# Reshaping a minibinder against a Balneolaceae PIN domain protein

The binder covered a patch of helices and loops on a PIN domain-containing protein from Balneolaceae. This surface mixed leucines, an isoleucine, phenylalanines and a proline with polar and charged side chains.

Target sequence: MNKPVIDACVAIKWFLPEEKHEEAGILLSSYNSLIAPDLFFIEFDAIVTKKVRQRLVEQNDADTMVQEIRKLPFEVIPYSMISRLAFDLSSTLPITLYDACYLSVAIEFNQTVTTADMRFYRGIKQTPFAHFVETL

Starting binder, 65 residues: MEELTEEEREELEELVEEEFEEAKENGEEFDAREVIEKAKSEFDNPYGRTYLTLLVLRYYRRLQS

The predicted pose of the binder on its target:
């Protein structure tokens, strides 16, 4: 496996001292490049804005997080490239369309999603696609 | 979707079914990654992982009904 598909919850752990922060940092340092659907940036920003509204993250730190995530070596896959697969995965498997976007990227590039979302992981674990997804 | 002959389509469907039955006989879980990569390696015409995955999903739906 040459580049992990990263979900937004894993990426948040690179910036904040949350559970598995150290493991997320090791993942980041292990690869020269990362891959994600373009949805990733929407989800990352959404998590950051929510943490600001909850007063868990200061605005200046939030601004830094949003800027720094975009400097990382992501190969970004447009939704238009994966939309049919994502739709069929979500309509067939017990996962959201958003989860299906990450899974679609993993399938198309023969990579693995590294996720911190246990609902996604548990939803996929009982399906023929379990080997495309691992937990942090 | 890419154009597949009817014969190519039937061969892929048979492959997917055979892999499901083999996993069942061996008491193993079906592994979509393995089936997709096997199908890609066995055919000259690249069918794309999207199409192969749609076949796996179609078969999976039938098993859930």
């Amino acid at each position: 496996m040459n580049k992990p598909v990263i979900d937004a919850c894993v990426a948040i752990k690179w910036f904040l001292p949350e559970e598995k922060h150290e493991e997320a940092g090791i993942l980041l340092s292990s690869y020269n490049s990362l891959i994600a659907p373009d949805l990733f940036f929407i989800e990352f920003d959404a998590i950051v804005t929510k943490k600001v509204r909850q007063r868990l993250v200061e605005q200046n730190d939030a601004d830094t997080m949003v800027q720094e995530i975009r400097k990382l070596p992501f190969e970004v896959i447009p939704y238009s490239m994966i939309s049919r697969l994502a739709f069929d995965l979500s309509s067939t498997l017990p996962i959201t369309l958003y989860d299906a976007c990450y899974l679609s990227v993993a399938i198309e590039f023969n990579q693995t999603v590294t996720t911190a979302d246990m609902r996604f992981y548990r939803g996929i674990k009982q399906t023929p696609f379990a080997h495309f997804v691992e937990t942090l | 979707m890419e154009e597949l002959t009817e014969e190519e389509r039937e061969e892929l469907e048979e492959l997917v079914e055979e892999e499901f039955e083999e996993a069942k006989e061996n008491g193993e879980e079906f592994d979509a990654r393995e089936v997709i990569e096997k199908a890609k390696s066995e055919f000259d015409n690249p069918y794309g992982r999207t199409y192969l995955t749609l076949l796996v999903l179609r078969y999976y739906r039938r098993l859930q009904s």

The binder's helix 3 lay along target residues R84 to L93 and reached I107 and E108. Its helix 2 and the preceding loop met target N110 to T112 and P128 to F132.

All structures and outcomes here were computed, and none was measured. Each step was compared with the reference, the best design up to that point, beginning with the starting binder. Substitutions always refer to the binder.

## 1. R33N and L54F

R33N with L54F was strongly disfavored by the calculation. In helix 2, R33 had hydrogen-bonded to target N110, T112 and the backbones of Q111 and H131, while L54 in helix 3 rested against target R84 and D88. The variant could not be placed reliably on the target. Asparagine may have been too short, or phenylalanine too bulky.

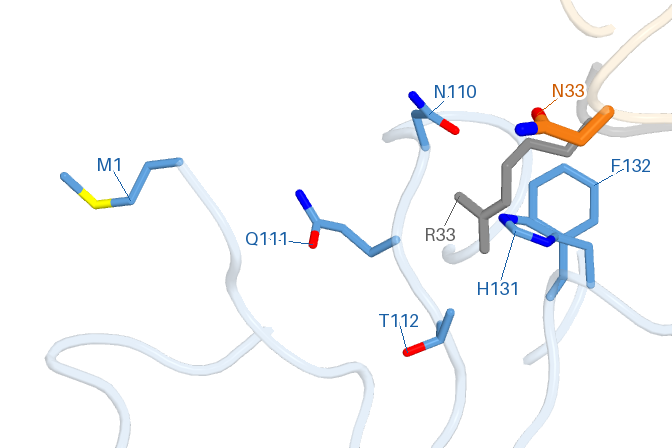
R33N near target N110, Q111, T112, H131 and F132, with the old side chain gray, the new one orange and target residues blue. In every panel, a dashed line is a polar contact in that particular model; the text goes by what most predictions agree on, which may be fewer bonds.

## 2. A32V

A32V, in helix 2, was predicted to weaken binding. Valine kept alanine's backbone hydrogen bond to target P128 and its packing against P128 and F129, and added F132. However, neighboring R33 lost its bond to target N110, so the branched side chain may have nudged a close fit out of place.

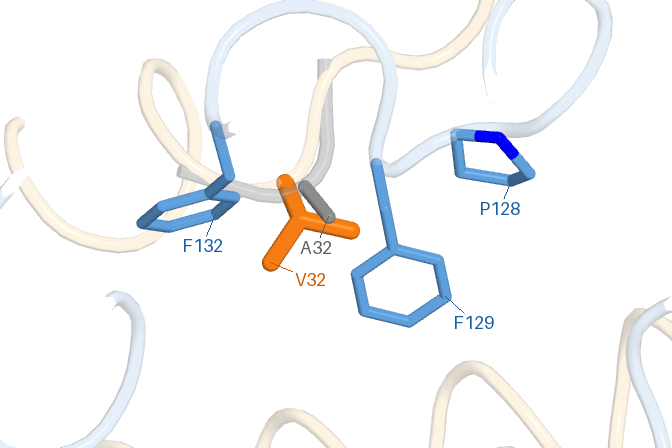
A32V beside target P128, F129 and F132.

## 3. R49F and L54V

The calculation strongly disfavored R49F with L54V, both in helix 3. R49 had lain against target I107 and E108 and hydrogen-bonded to the E108 backbone, which a phenylalanine side chain cannot do. Valine shortened the side chain facing target R84 and D88. No dependable complex emerged to separate the two effects.

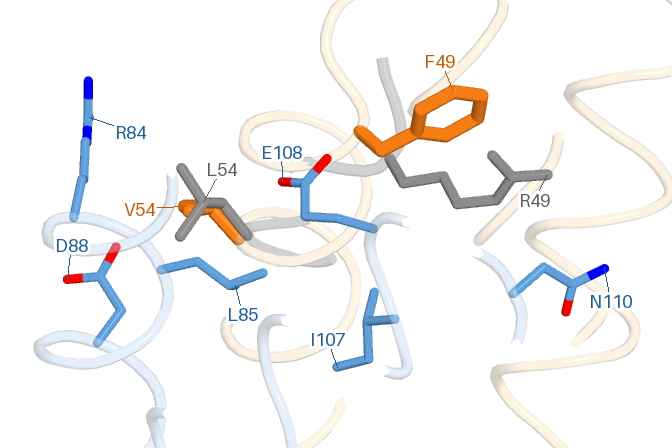
R49F and L54V near target R84, L85, D88, I107 and E108.

## 4. T53A

T53A was predicted to strengthen binding and became the reference. In helix 3, threonine had touched target L85, I107 and F129, whereas alanine touched only L85. Binder T50 and L54 now also reached L85, and R49 reached target N110. Removing a branched, polar side chain from this hydrophobic spot probably let the helix settle more snugly.

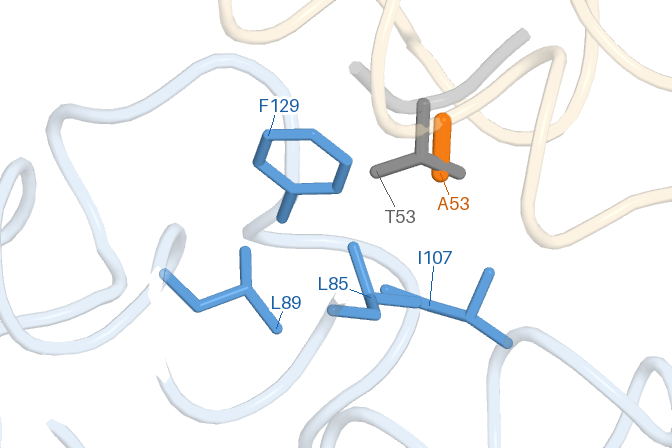
T53A among target L85, L89, I107 and F129.

## 5. F30Y

F30Y left predicted binding essentially unchanged and was not kept. Either ring at this loop position lay against target P128, and the added hydroxyl found no partner on the target.

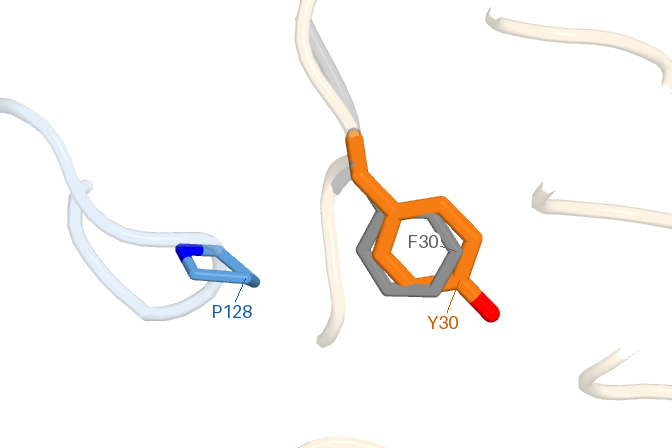
F30Y beside target P128.

## 6. E37Y and Y60R

Together, E37Y and Y60R were predicted to weaken binding greatly. E37 in helix 2 had only grazed target N110, while Y60 in helix 3 had covered target L93 and P128. Putting a charge on that nonpolar patch was a plausible cause, but the variant had no trustworthy bound structure, and E37Y may have contributed.

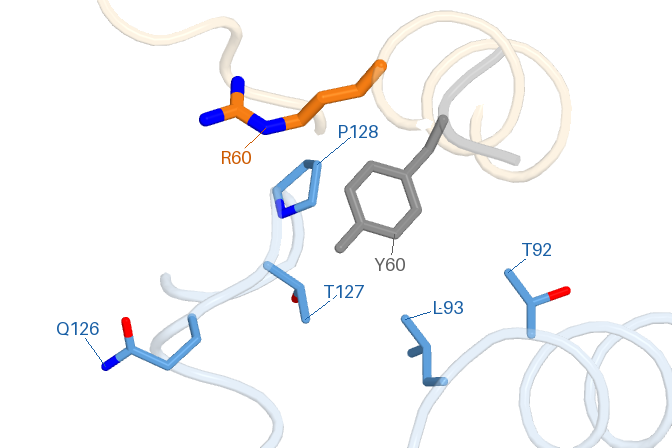
Y60R near target T92, L93 and P128.

## 7. L54A and Y60F

L54A with Y60F was disfavored by the calculation. Phenylalanine kept tyrosine's contacts with target L93 and P128 and added T127. Alanine gave up leucine's packing against target R84, L85 and D88, apart from a faint touch on L85. That loss was the more visible explanation, though the missing hydroxyl could also have mattered.

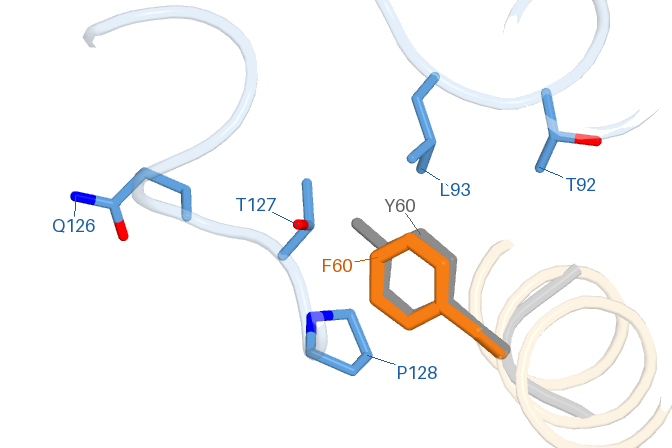
Y60F beside target L93, T127 and P128.

## 8. R49M

The calculation disfavored R49M. Arginine had stretched across target I107, E108 and N110, but methionine only brushed the first two. Arginine's reach, and perhaps its positive charge beside acidic E108, seemed to suit this site.

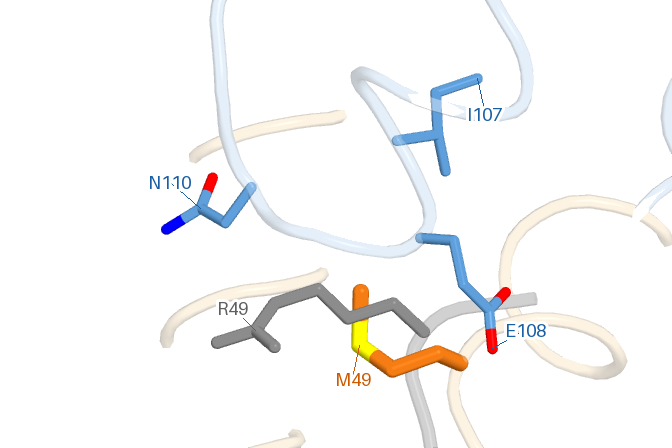
R49M beside target I107, E108 and N110.

## 9. I36V and R49P

Combining I36V with R49P was predicted to weaken binding sharply. Position 36, in helix 2, was marginal to the interface with either residue. Proline still touched target I107 and E108 but lost N110, and binder T50 lost its backbone hydrogen bond to E108. Proline may have constrained the backbone here as well as removing the charge, although I36V could have disturbed the binder's own packing.

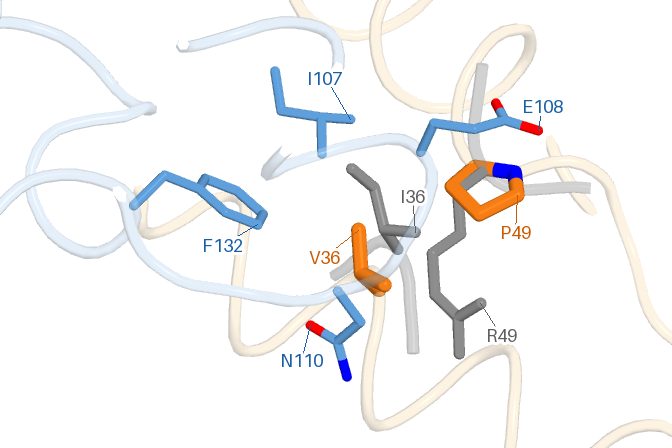
R49P and I36V near target I107, E108, N110 and F132.

## 10. L57Y

L57Y, in helix 3, was disfavored by the calculation. Leucine had nestled among target D88, L89, T92, L93 and F129. Tyrosine gained P128 and a hydrogen bond to the T92 backbone but left D88 and L89. Binder L54, V56 and Y60 also lost contacts, suggesting that the ring crowded the site.

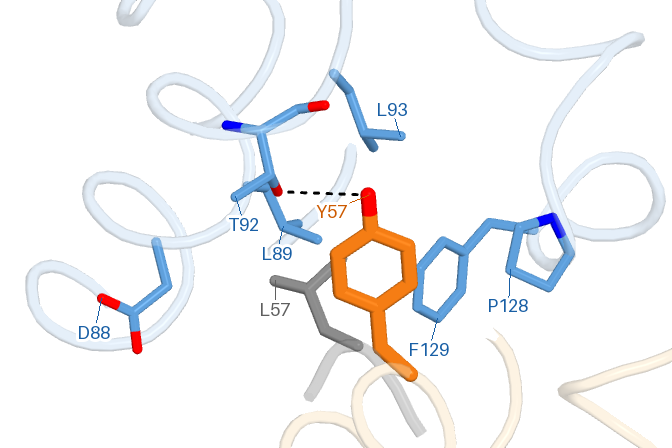
L57Y among target D88, L89, T92, L93, P128 and F129.

## 11. Y60M

Y60M was predicted to weaken binding. Methionine touched target L93 and P128 just as tyrosine had, and binder R61 even gained a salt bridge to target D88. The contacts did not explain the result, though a flat ring may cover proline better than a flexible chain.

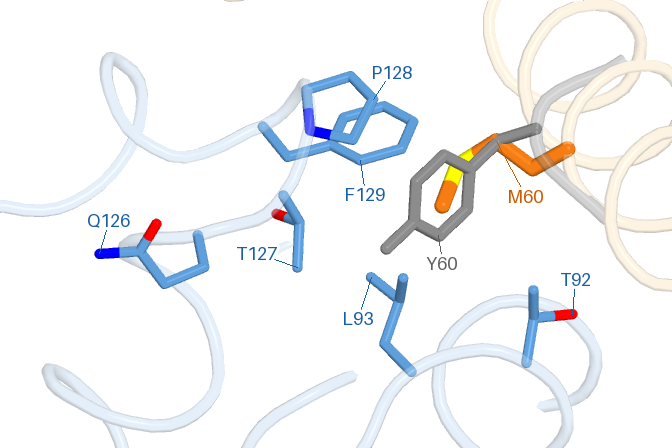
Y60M beside target L93 and P128.

## 12. D31N and L57N

D31N with L57N was strongly favored by the calculation, and both entered the reference. Loop position 31 still lay against target H131, now without a negative charge. N57 traded much of leucine's packing for a hydrogen bond to target T92, while keeping F129. Binder E29 also gained a salt bridge to target K125 and contact with A130. A small amide plausibly suited the polar rim around position 57, but neither substitution could be credited alone.

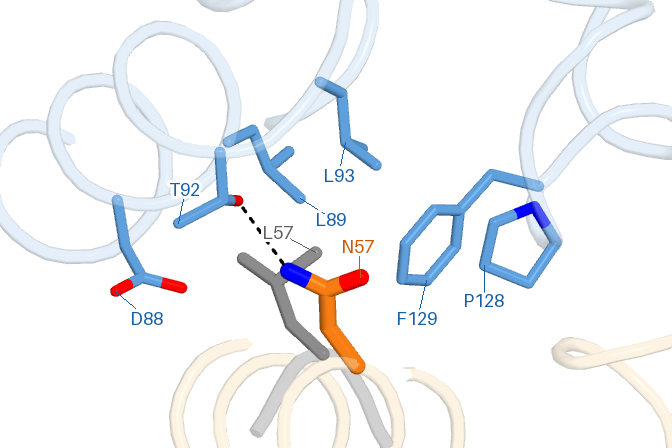
L57N among target D88, L89, T92, L93 and F129.

## 13. E37N and Y60W

The pair E37N and Y60W was predicted to strengthen binding and was carried forward. Position 37 still only skimmed target N110, and tryptophan lay on target P128 as tyrosine had. The broader ring may have covered the proline more fully, but the contacts showed no clear gain and did not apportion the benefit.

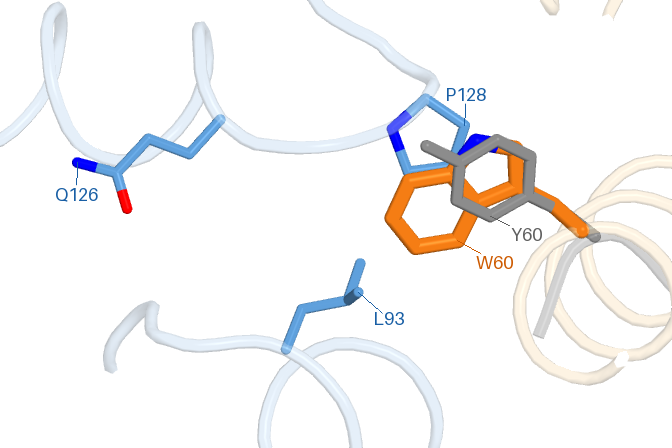
Y60W near target L93, Q126 and P128.

## 14. N57H

N57H was disfavored by the calculation. In the current reference, N57 hydrogen-bonded to both target D88 and T92 and touched L89, L93 and F129. Histidine kept the D88 bond but lost T92 and L89. Its ring apparently bridged the two polar partners less well than the compact amide.

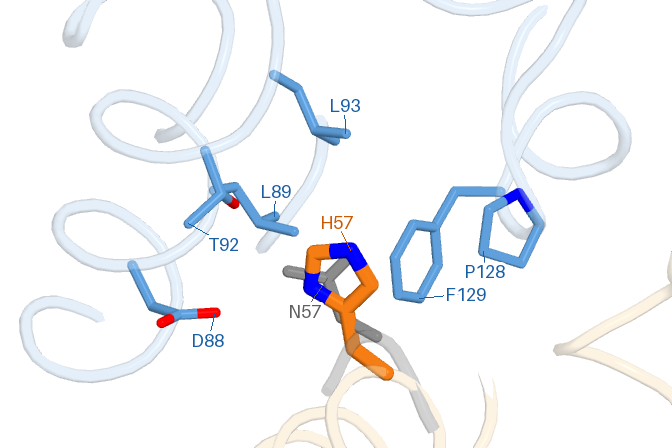
N57H among target D88, L89, T92, L93 and F129.

## 15. N37S

The calculation was indifferent to N37S, so asparagine stayed. Serine gave up the faint contact with target N110 at no evident cost. This hinted, without proving it, that tryptophan had been the more useful change in step 13.

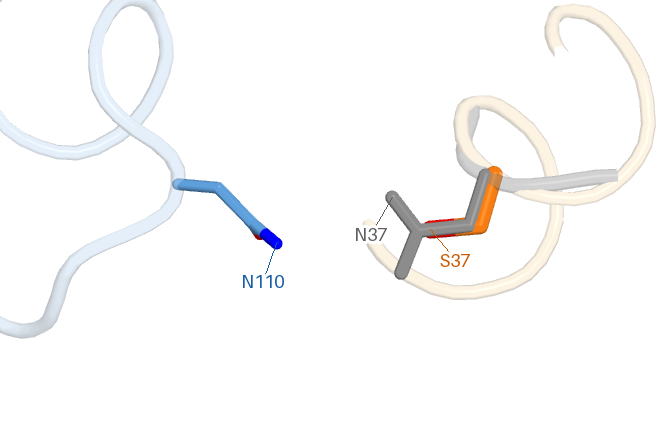
N37S near target N110.

## 16. W60I

W60I was predicted to weaken binding substantially. Isoleucine still touched target P128, but binder E29 lost target A130 and A53 lost F129. As with methionine, being hydrophobic was not enough, which supported the idea that this site preferred a broad aromatic face.

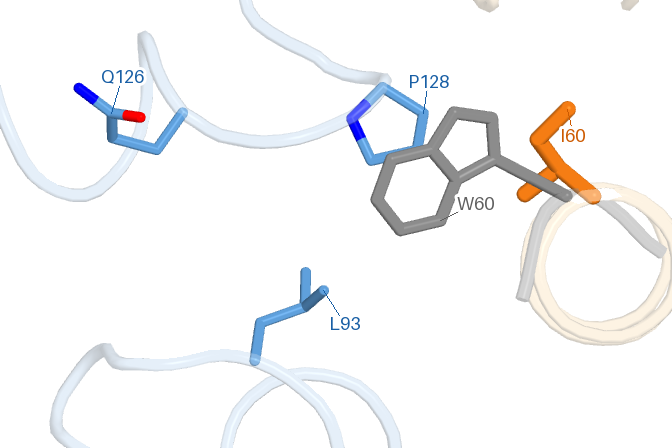
W60I near target L93, Q126 and P128.

## 17. F30V and R33K

F30V with R33K was heavily disfavored by the calculation. Valine still met target P128, with a smaller surface. Of arginine's hydrogen bonds to target N110, Q111, T112 and H131, lysine kept only the one to T112, and binder E29 lost its salt bridge to K125. Positive charge alone apparently could not replace arginine's fan of donors, although losing the F30 ring may also have hurt.

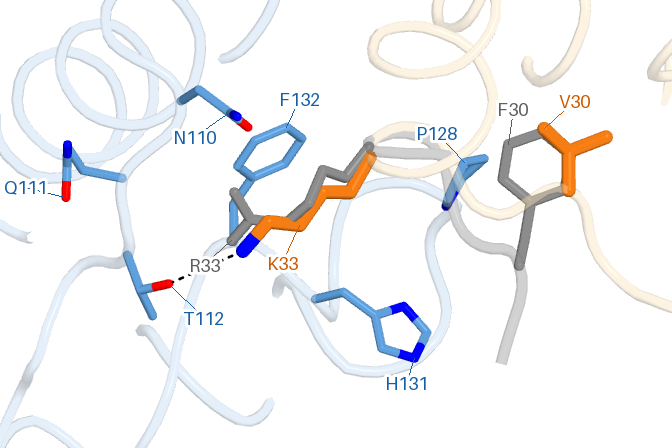
R33K and F30V near target N110, Q111, T112, P128, H131 and F132.

## 18. E29M and N57L

E29M with N57L was predicted to weaken binding. In the loop, methionine touched target T127 but gave up glutamate's salt bridge to K125 and contact with A130. Leucine filled its former site without asparagine's hydrogen bonds to target D88 and T92. Both substitutions exchanged polar pairing for packing, and either could have caused the decline.

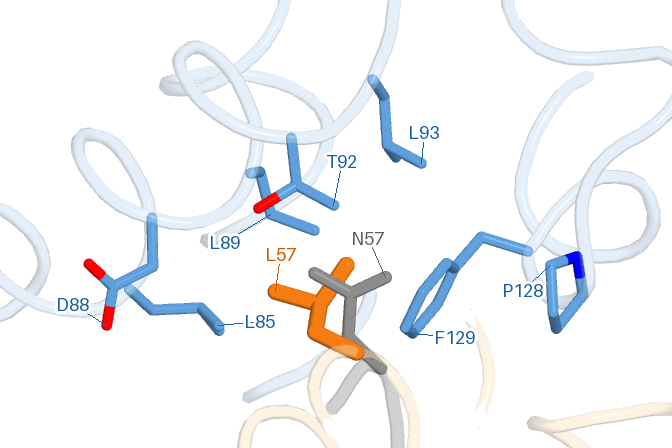
N57L among target D88, L89, T92, L93 and F129.

## The resulting binder

The best design was the reference from step 13, carrying D31N, E37N, T53A, L57N and Y60W. Its interface was modelled with confidence, and it was predicted to bind far more strongly than the starting binder.

Final sequence: MEELTEEEREELEELVEEEFEEAKENGEEFNAREVINKAKSEFDNPYGRTYLALLVNRYWRRLQS

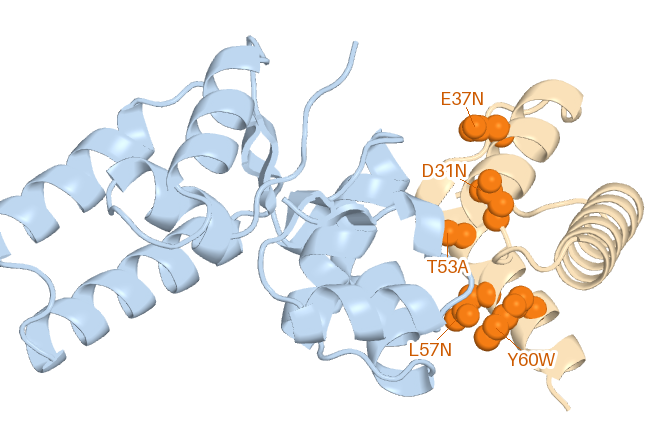
The final complex, with the target pale blue, the binder pale orange and side chains that differ from the start as orange spheres.

## What the target wanted from a binder

Along helix 3, the predictions favored a small alanine at binder position 53, against target L85, I107 and F129. They favored a compact amide at 57, bridging target D88 and T92, and a broad aromatic ring at 60, over P128. Arginine was preferred at 49, beside target E108. Leucine at 54, against R84 and D88, looked worth keeping, though it was never changed alone.

In helix 2 and its loop, the calculation favored alanine at 32, close against target P128. Evidence from paired substitutions also supported arginine at 33 for target N110 to T112 and H131, glutamate at 29 for K125, and asparagine at 31 beside H131. Position 30 accepted phenylalanine or tyrosine, and 37 accepted asparagine or serine.

The predictions argued against extra bulk at 32 and 53, rings at 57, nonaromatic residues at 60, and replacing either R33 or R49.